# Editing a nanobody against ThiS

The target is the thiamine biosynthesis protein ThiS from Actinomycetota.

Target sequence: MNITLNNQSVTTTATTLSALVENTLGQLPDAGVAVAVDGEVVPRSQWDRPLADGQHIDILTAVQGG

Starting nanobody, numbered sequentially: DVQLVESGGGSVQAGGSLRLSCAASGKTSSIKIMGWFRQAPGKEREGVAAGTRNGGLMYYADSVKGRFTVSLDNAENTVYLQMNSLKPEDTALYYCAAATLYLGFNLKPPAYDYWGQGTQVTVSS

A model of the two together, with the target as the first chain:
């Protein structure tokens, strides 16, 4: 699946937003992460939604590393 | 310490293919991302492709998207770069790099903690 993640072209095996977040951050965090899909913020309760090819995803963290 | 050793560079005609390998040794458990950069004479080092160690994400520069494929072998602590449809502008010294952080992951040199010595790729027309 090909998407844009944080303005970078990526290929991912993830099929859901939660899987993408986990692949990006190394784990699925409880807090400190904001996610947007095509410019709209998606709350964590909705991260089980499917990804689609060609979407623009932004993953923003409140802290650097872990 | 982590050490990175590149191999697979060489000379090839335009349209040809090469496969680069980079083996990591030492304290490799800290590595989260491995990738490839290149530097042509008179130019700044630029990101080419990188992947997460779990294999879930692969990043590509626009200039190589669709032609190059990055892959990782965690059992061997090795990253590969399959380069197809090579062009003369792909001529550069190719560096392997490794990062210990997921956050800030991208194709920018400051995000990477460890670097190899480079392997030369020359594409003739």
């Amino acid at each position: 699946m090909n998407i844009t993640l944080n303005n970078q072209s990526v290929t991912t095996t993830a099929t859901t937003l939660s899987a993408l977040v986990e692949n990006t951050l190394g784990q699925l965090p409880d807090a400190g992460v904001a996610v947007a899909v095509d410019g709209e913020v998606v709350p964590r309760s909705q991260w089980d939604r499917p990804l689609a090819d060609g979407q623009h995803i932004d993953i923003l963290t409140a802290v650097q590393g872990g | 310490d982590v050490q990175l050793v590149e191999s697979g560079g060489g000379s090839v005609q335009a349209g040809g293919s090469l496969r680069l390998s980079c083996a990591a040794s030492g304290k490799t458990s800290s590595i989260k991302i491995m990738g490839w950069f290149r530097q042509a004479p008179g130019k700044e080092r630029e990101g080419v492709a990188a992947g997460t160690r779990n294999g879930g994400l692969m990043y590509y520069a626009d200039s190589v998207k669709g032609r190059f494929t990055v892959s990782l072998d965690n059992a061997e602590n090795t990253v590969y770069l399959q380069m197809n449809s090579l062009k003369p502008e792909d001529t550069a010294l190719y560096y392997c790099a490794a990062a210990t952080l997921y956050l800030g992951f991208n194709l920018k040199p400051p995000a990477y903690d460890y670097w190899g010595q480079g392997t030369q790729v020359t594409v003739s027309s």

All structures and binding effects described here are predicted by computer, not measured in a laboratory.

## Design 1: p.Leu101Ser

The starting nanobody has no reliable pose, so its CDR3 residue Leu101 has no known partners. What does a small polar serine do here?

Prediction: The edit is expected to hurt. The pose stays uncertain, leaving no contacts to explain why.

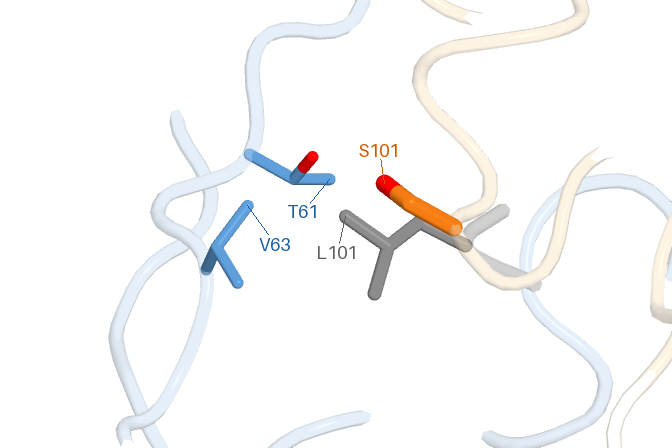
p.Leu101Ser near target Thr61 and Val63, with the old binder overlaid on the new pose (old side chain gray, new orange, target residues blue). These views use one predicted model apiece and draw its polar contacts as dashes; the description keeps to bonds found in a majority of the models.

## Design 2: p.Leu57Pro

Binder Leu57, in CDR2, also lacks defined contacts. Does a rigid proline change matters?

Prediction: The computed effect is about neutral. No dependable pose emerges, and the starting sequence remains the parent.

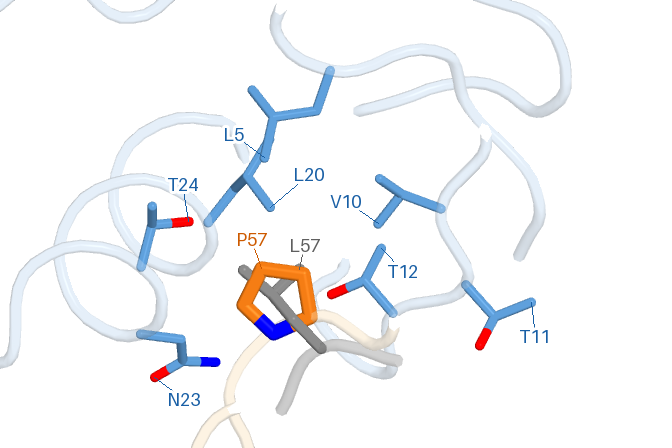
p.Leu57Pro near target Val10, Thr12, Asn23 and Thr24.

## Design 3: p.Leu103Val

What follows from shortening binder Leu103, another CDR3 residue without established partners, to valine?

Prediction: The design roughly ties with the parent in silico and is not kept. Its placement is still unresolved.

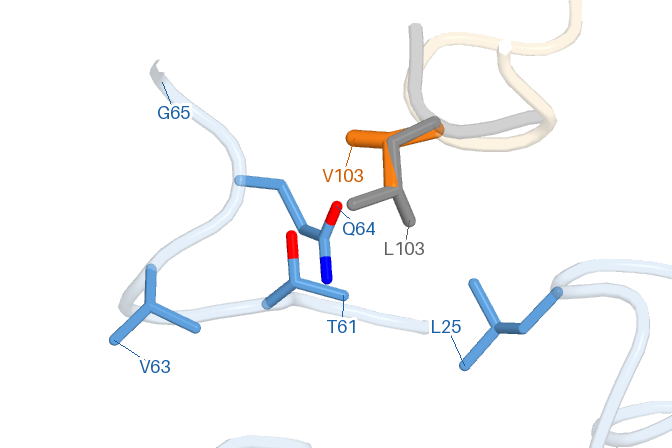
p.Leu103Val near target Leu25, Thr61 and Val63.

## Design 4: p.Gly56Thr

Binder Gly56, in CDR2, has no side chain and no assignable contacts. How does threonine compare?

Prediction: The effect is computed to be favorable, and this design becomes the parent. A pose appears in which Thr56 makes a backbone hydrogen bond with target Thr12, pairs backbone to backbone with Thr13 and rests against Asn23. A branched side chain probably restricts the loop to shapes that can pair with the target's strand.

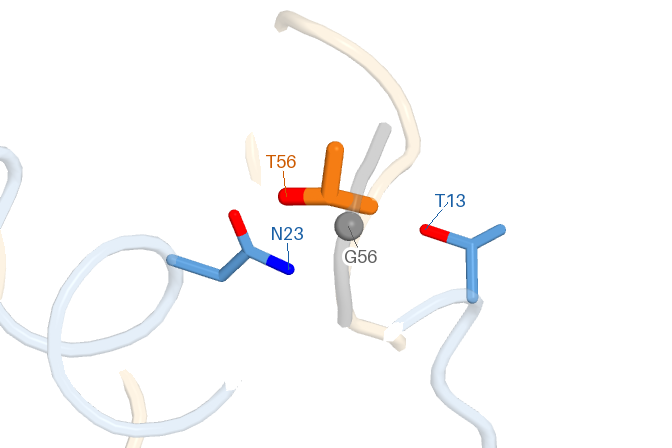
p.Gly56Thr with target Thr13 and Asn23.

## Design 5: p.Thr56Val + p.Phe105Asn

Binder Thr56 contacts target Thr12, Thr13 and Asn23, while Phe105 in CDR3 lies against target Thr24, Leu25 and Thr61. What happens when the first becomes nonpolar and the second polar?

Prediction: The pair outperforms the parent in silico and is carried forward. Val56 keeps threonine's contacts and adds target Ala14, whereas Asn105 makes no lasting contact. Binder Asn54 gains a hydrogen bond to target Asn23, and binder Leu57 leaves target Thr12. Valine's extra methyl may suit Ala14, but neither edit can be credited separately.

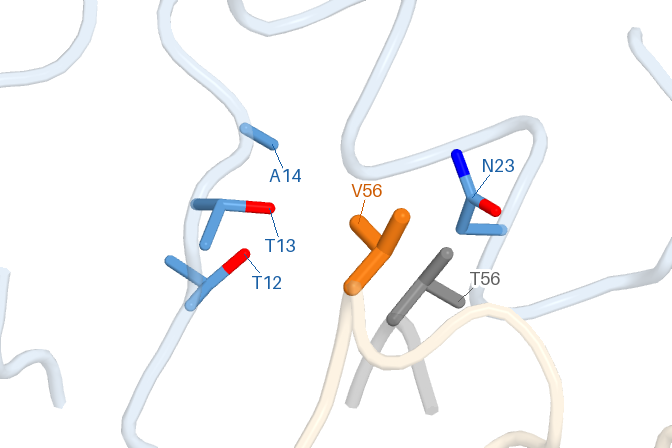
p.Thr56Val with target Thr12, Thr13, Ala14 and Asn23.

## Design 6: p.Thr52Val + p.Val56Gly

In CDR2, Thr52 only grazes target Asn23, while Val56 bonds with target Thr12 and Thr13 and touches Ala14 and Asn23. How do valine at 52 and glycine at 56 fare?

Prediction: The predicted effect is strongly negative, and the pose is no longer reliable. Glycine may loosen the loop again, although removing the Thr52 hydroxyl could also contribute.

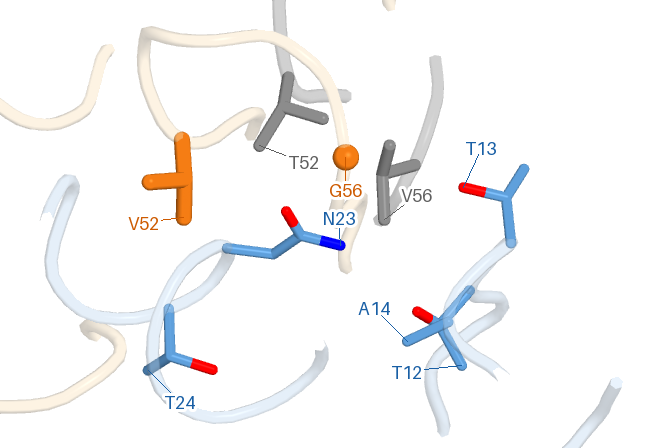
p.Thr52Val + p.Val56Gly near target Thr12, Thr13, Ala14, Asn23 and Thr24.

## Design 7: p.Met58Phe + p.Tyr59Ser

Further along CDR2, Met58 pairs its backbone with that of target Thr11, and Tyr59 covers target Leu5, Gln8 and Val10. What comes of having the aromatic ring one position earlier?

Prediction: These edits are expected to hurt badly. No trustworthy pose remains. Serine probably cannot cover the hydrophobic Leu5 and Val10, though phenylalanine may share the blame.

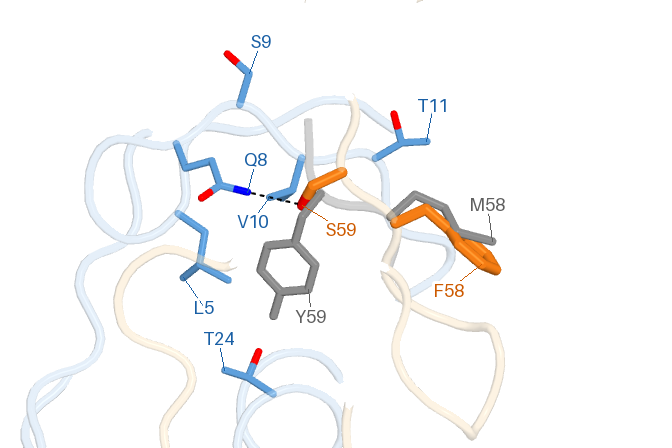
p.Met58Phe + p.Tyr59Ser near target Leu5, Gln8, Val10 and Thr11.

## Design 8: p.Gly104Ile

Binder Gly104, in CDR3, brushes target Asn6, Gln8 and Thr24. What does a branched hydrophobic side chain do there?

Prediction: This design outperforms the parent by a wide margin in silico and replaces it. Ile104 forms a backbone hydrogen bond with target Gln8 and sits against Thr61. It likely fills space that glycine leaves empty while steadying the backbone for that bond.

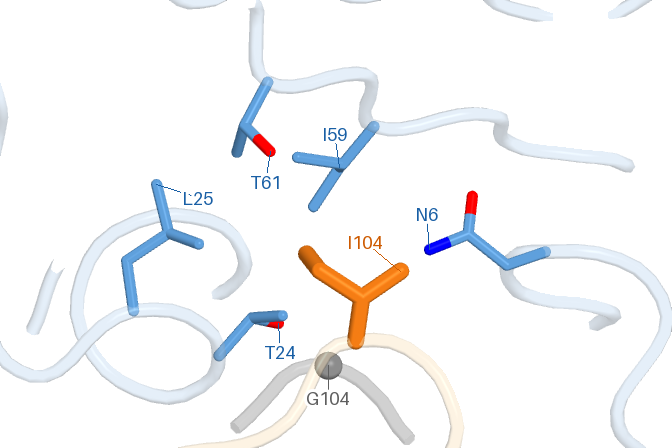
p.Gly104Ile with target Asn6, Thr24, Leu25, Ile59 and Thr61.

## Design 9: p.Leu57His + p.Asn106His

Binder Leu57 leans on the target helix at Asn23 and Thr24, and Asn106 in CDR3 has a backbone hydrogen bond with target Gln8. How does histidine at both positions compare?

Prediction: The combination is computed to be highly unfavorable, and the pose becomes uncertain. A polar ring may replace leucine's packing poorly or be too bulky at 106; the two possibilities are not separated here.

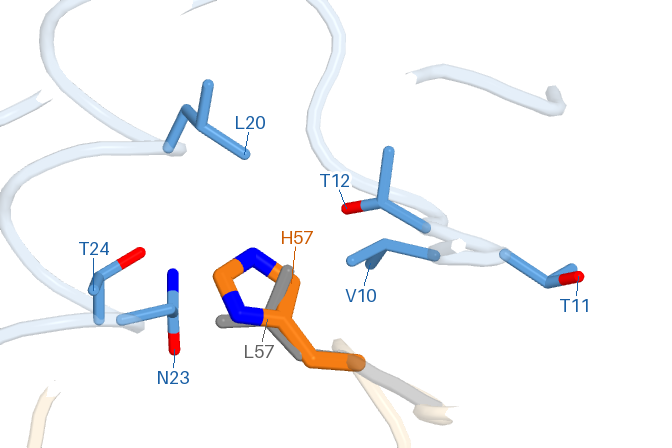
p.Leu57His near target Val10, Leu20, Asn23 and Thr24.

## Design 10: p.Val56Pro

Binder Val56 combines backbone bonds to target Thr12 and Thr13 with packing at Ala14 and Asn23. What is the effect of proline?

Prediction: The design underperforms severely in silico. Pro56 retains the Thr12 bond and Asn23 contact but loses Thr13 and Ala14, and binder Asn54 stops bonding to Asn23. Proline has no backbone NH to donate, which plausibly explains the broken pairing with Thr13.

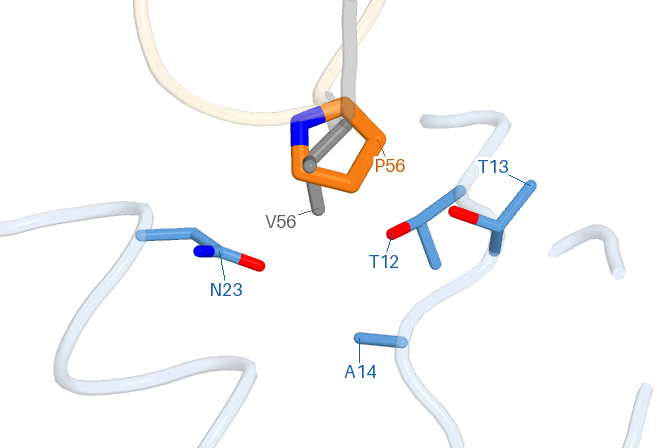
p.Val56Pro with target Thr12, Thr13, Ala14 and Asn23.

## Design 11: p.Val56Ala

The side chain of binder Val56 reaches target Ala14 and Asn23. What changes when it is trimmed to alanine?

Prediction: The predicted effect is negative. Both backbone bonds and the Asn23 contact survive, but the Ala14 contact and binder Asn54's hydrogen bond disappear, while binder Leu57 picks up target Thr12. This suggests that valine's methyl groups contribute something beyond backbone pairing.

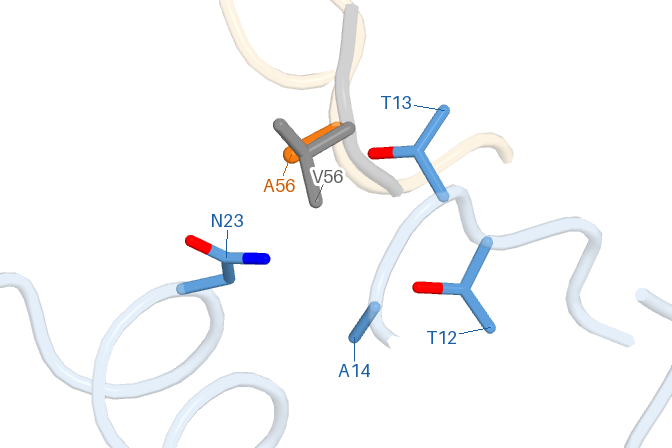
p.Val56Ala with target Thr12, Thr13, Ala14 and Asn23.

## Design 12: p.Asn106Lys

Binder Asn106 shares a backbone hydrogen bond with target Gln8. How does a long, positively charged lysine fare?

Prediction: The edit is expected to hurt considerably. The bond is lost, and Lys106 only skims target Gln8 and Thr24. Asparagine's compact, neutral side chain may support a local loop shape that lysine does not.

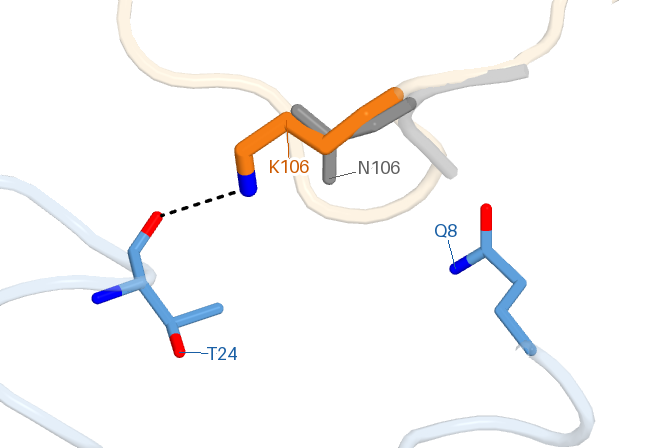
p.Asn106Lys with target Gln8 and Thr24.

## Design 13: p.Val56Gly + p.Leu107Ser

Binder Val56 contacts target Thr12, Thr13, Ala14 and Asn23, whereas Leu107 in CDR3 hardly reaches target Gln8. What results from shrinking both?

Prediction: The pair is computed to be very unfavorable. Gly56 keeps both backbone bonds and adds one with Asn23, but loses valine's packing. Ser107 stays marginal. Binder Asn54 and Leu57 lose target Asn23, Leu57 gains target Val10, and binder Tyr59 loses target Leu5. This rearrangement is consistent with a looser CDR2, though the serine's share is unknown.

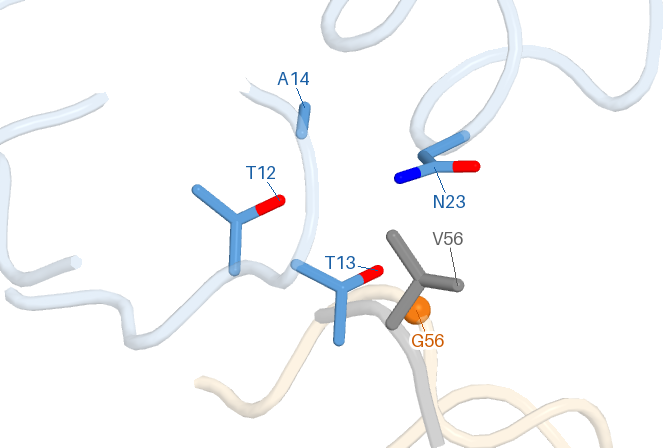
p.Val56Gly with target Thr12, Thr13, Ala14 and Asn23.

## Design 14: p.Ile104Phe

Binder Ile104 bonds with target Gln8 and meets Thr61. What does a larger, aromatic side chain do?

Prediction: The design underperforms the parent in silico. Phe104 keeps both contacts and adds target Leu25 and Ile59, yet binder Tyr59 loses target Leu5. The ring may win its extra packing by shifting the binder away from its fit along the strand.

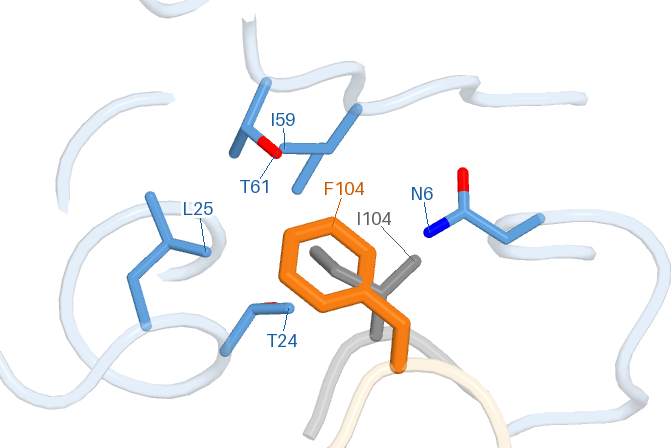
p.Ile104Phe with target Asn6, Thr24, Leu25, Ile59 and Thr61.

## Design 15: p.Asn106Phe

Binder Asn106 engages target Gln8 through a backbone hydrogen bond. How does hydrophobic phenylalanine compare?

Prediction: The predicted effect is strongly negative. The bond persists, so the contacts do not explain the result. Since lysine is also computed to do poorly, the loop may depend on asparagine's size or conformational preferences.

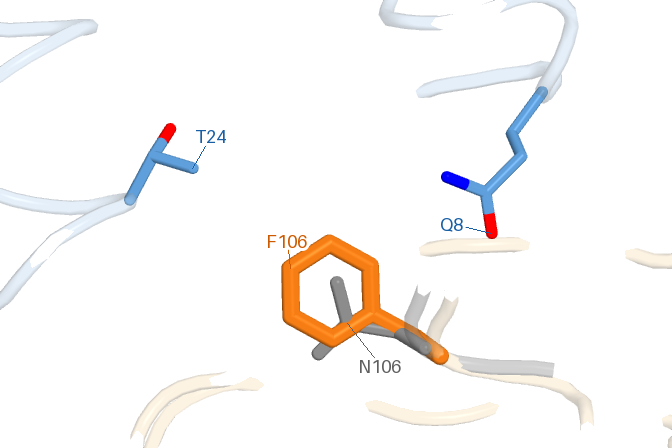
p.Asn106Phe with target Gln8 and Thr24.

## Design 16: p.Val56Tyr

Binder Val56 sits between target Ala14 and Asn23 while bonding with Thr12 and Thr13. What happens with tyrosine in its place?

Prediction: The edit is expected to hurt greatly. Tyr56 preserves both backbone bonds and the Asn23 contact but misses Ala14. The site probably suits a compact branched group better than a long ring, although one lost contact hardly explains so large an effect.

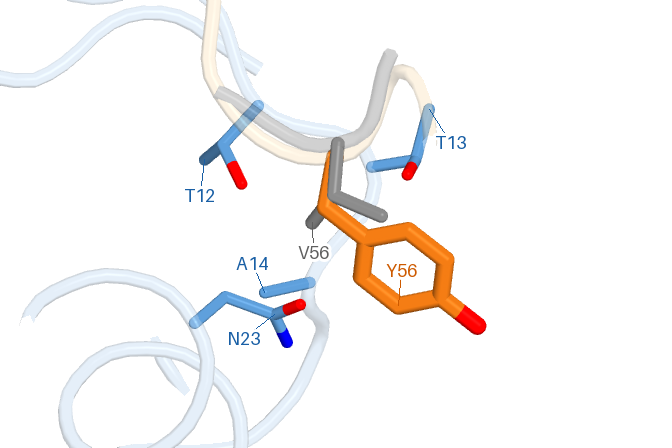
p.Val56Tyr with target Thr12, Thr13, Ala14 and Asn23.

## What the predictions favor for ThiS

The best overall is design 8, which carries p.Gly56Val + p.Gly104Ile + p.Phe105Asn. It far outperforms the starting nanobody in silico, and its interface is predicted with confidence.

Final sequence: DVQLVESGGGSVQAGGSLRLSCAASGKTSSIKIMGWFRQAPGKEREGVAAGTRNGVLMYYADSVKGRFTVSLDNAENTVYLQMNSLKPEDTALYYCAAATLYLINNLKPPAYDYWGQGTQVTVSS

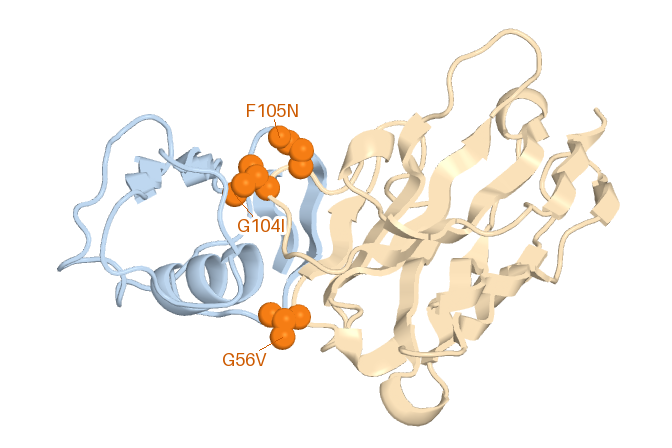
The final complex, with the target pale blue, the binder pale orange and side chains that differ from the start as orange spheres.

The predictions favor backbone pairing along the target's strand and the loop after it: binder Tyr60 with target Ser9, Met58 with Thr11, and Val56 with Thr12 and Thr13. Framework residues Asp62 and Lys65 also contact target Ser9. Side chains flank this seam, with binder Tyr59 over target Leu5, Gln8 and Val10, Leu57 against Asn23 and Thr24, Asn54 bonded to Asn23, and Tyr102 on Thr24, Leu25 and Gly26.

The clearest computed preferences are for branched hydrophobic residues at two binder positions: valine at 56, reaching target Ala14 and Asn23, and isoleucine at 104, against target Thr61. Beside target Gln8, binder position 106 favors its small, neutral asparagine.

The predictions argue against glycine, alanine, proline or tyrosine at 56, glycine or phenylalanine at 104, and lysine or phenylalanine at 106. Leu57, Met58 and Tyr59 also appear worth keeping, although in the posed designs they are changed only in paired edits. Extra contacts alone do not ensure better predicted binding, and side chains that fit without disturbing their neighbors seem to matter more.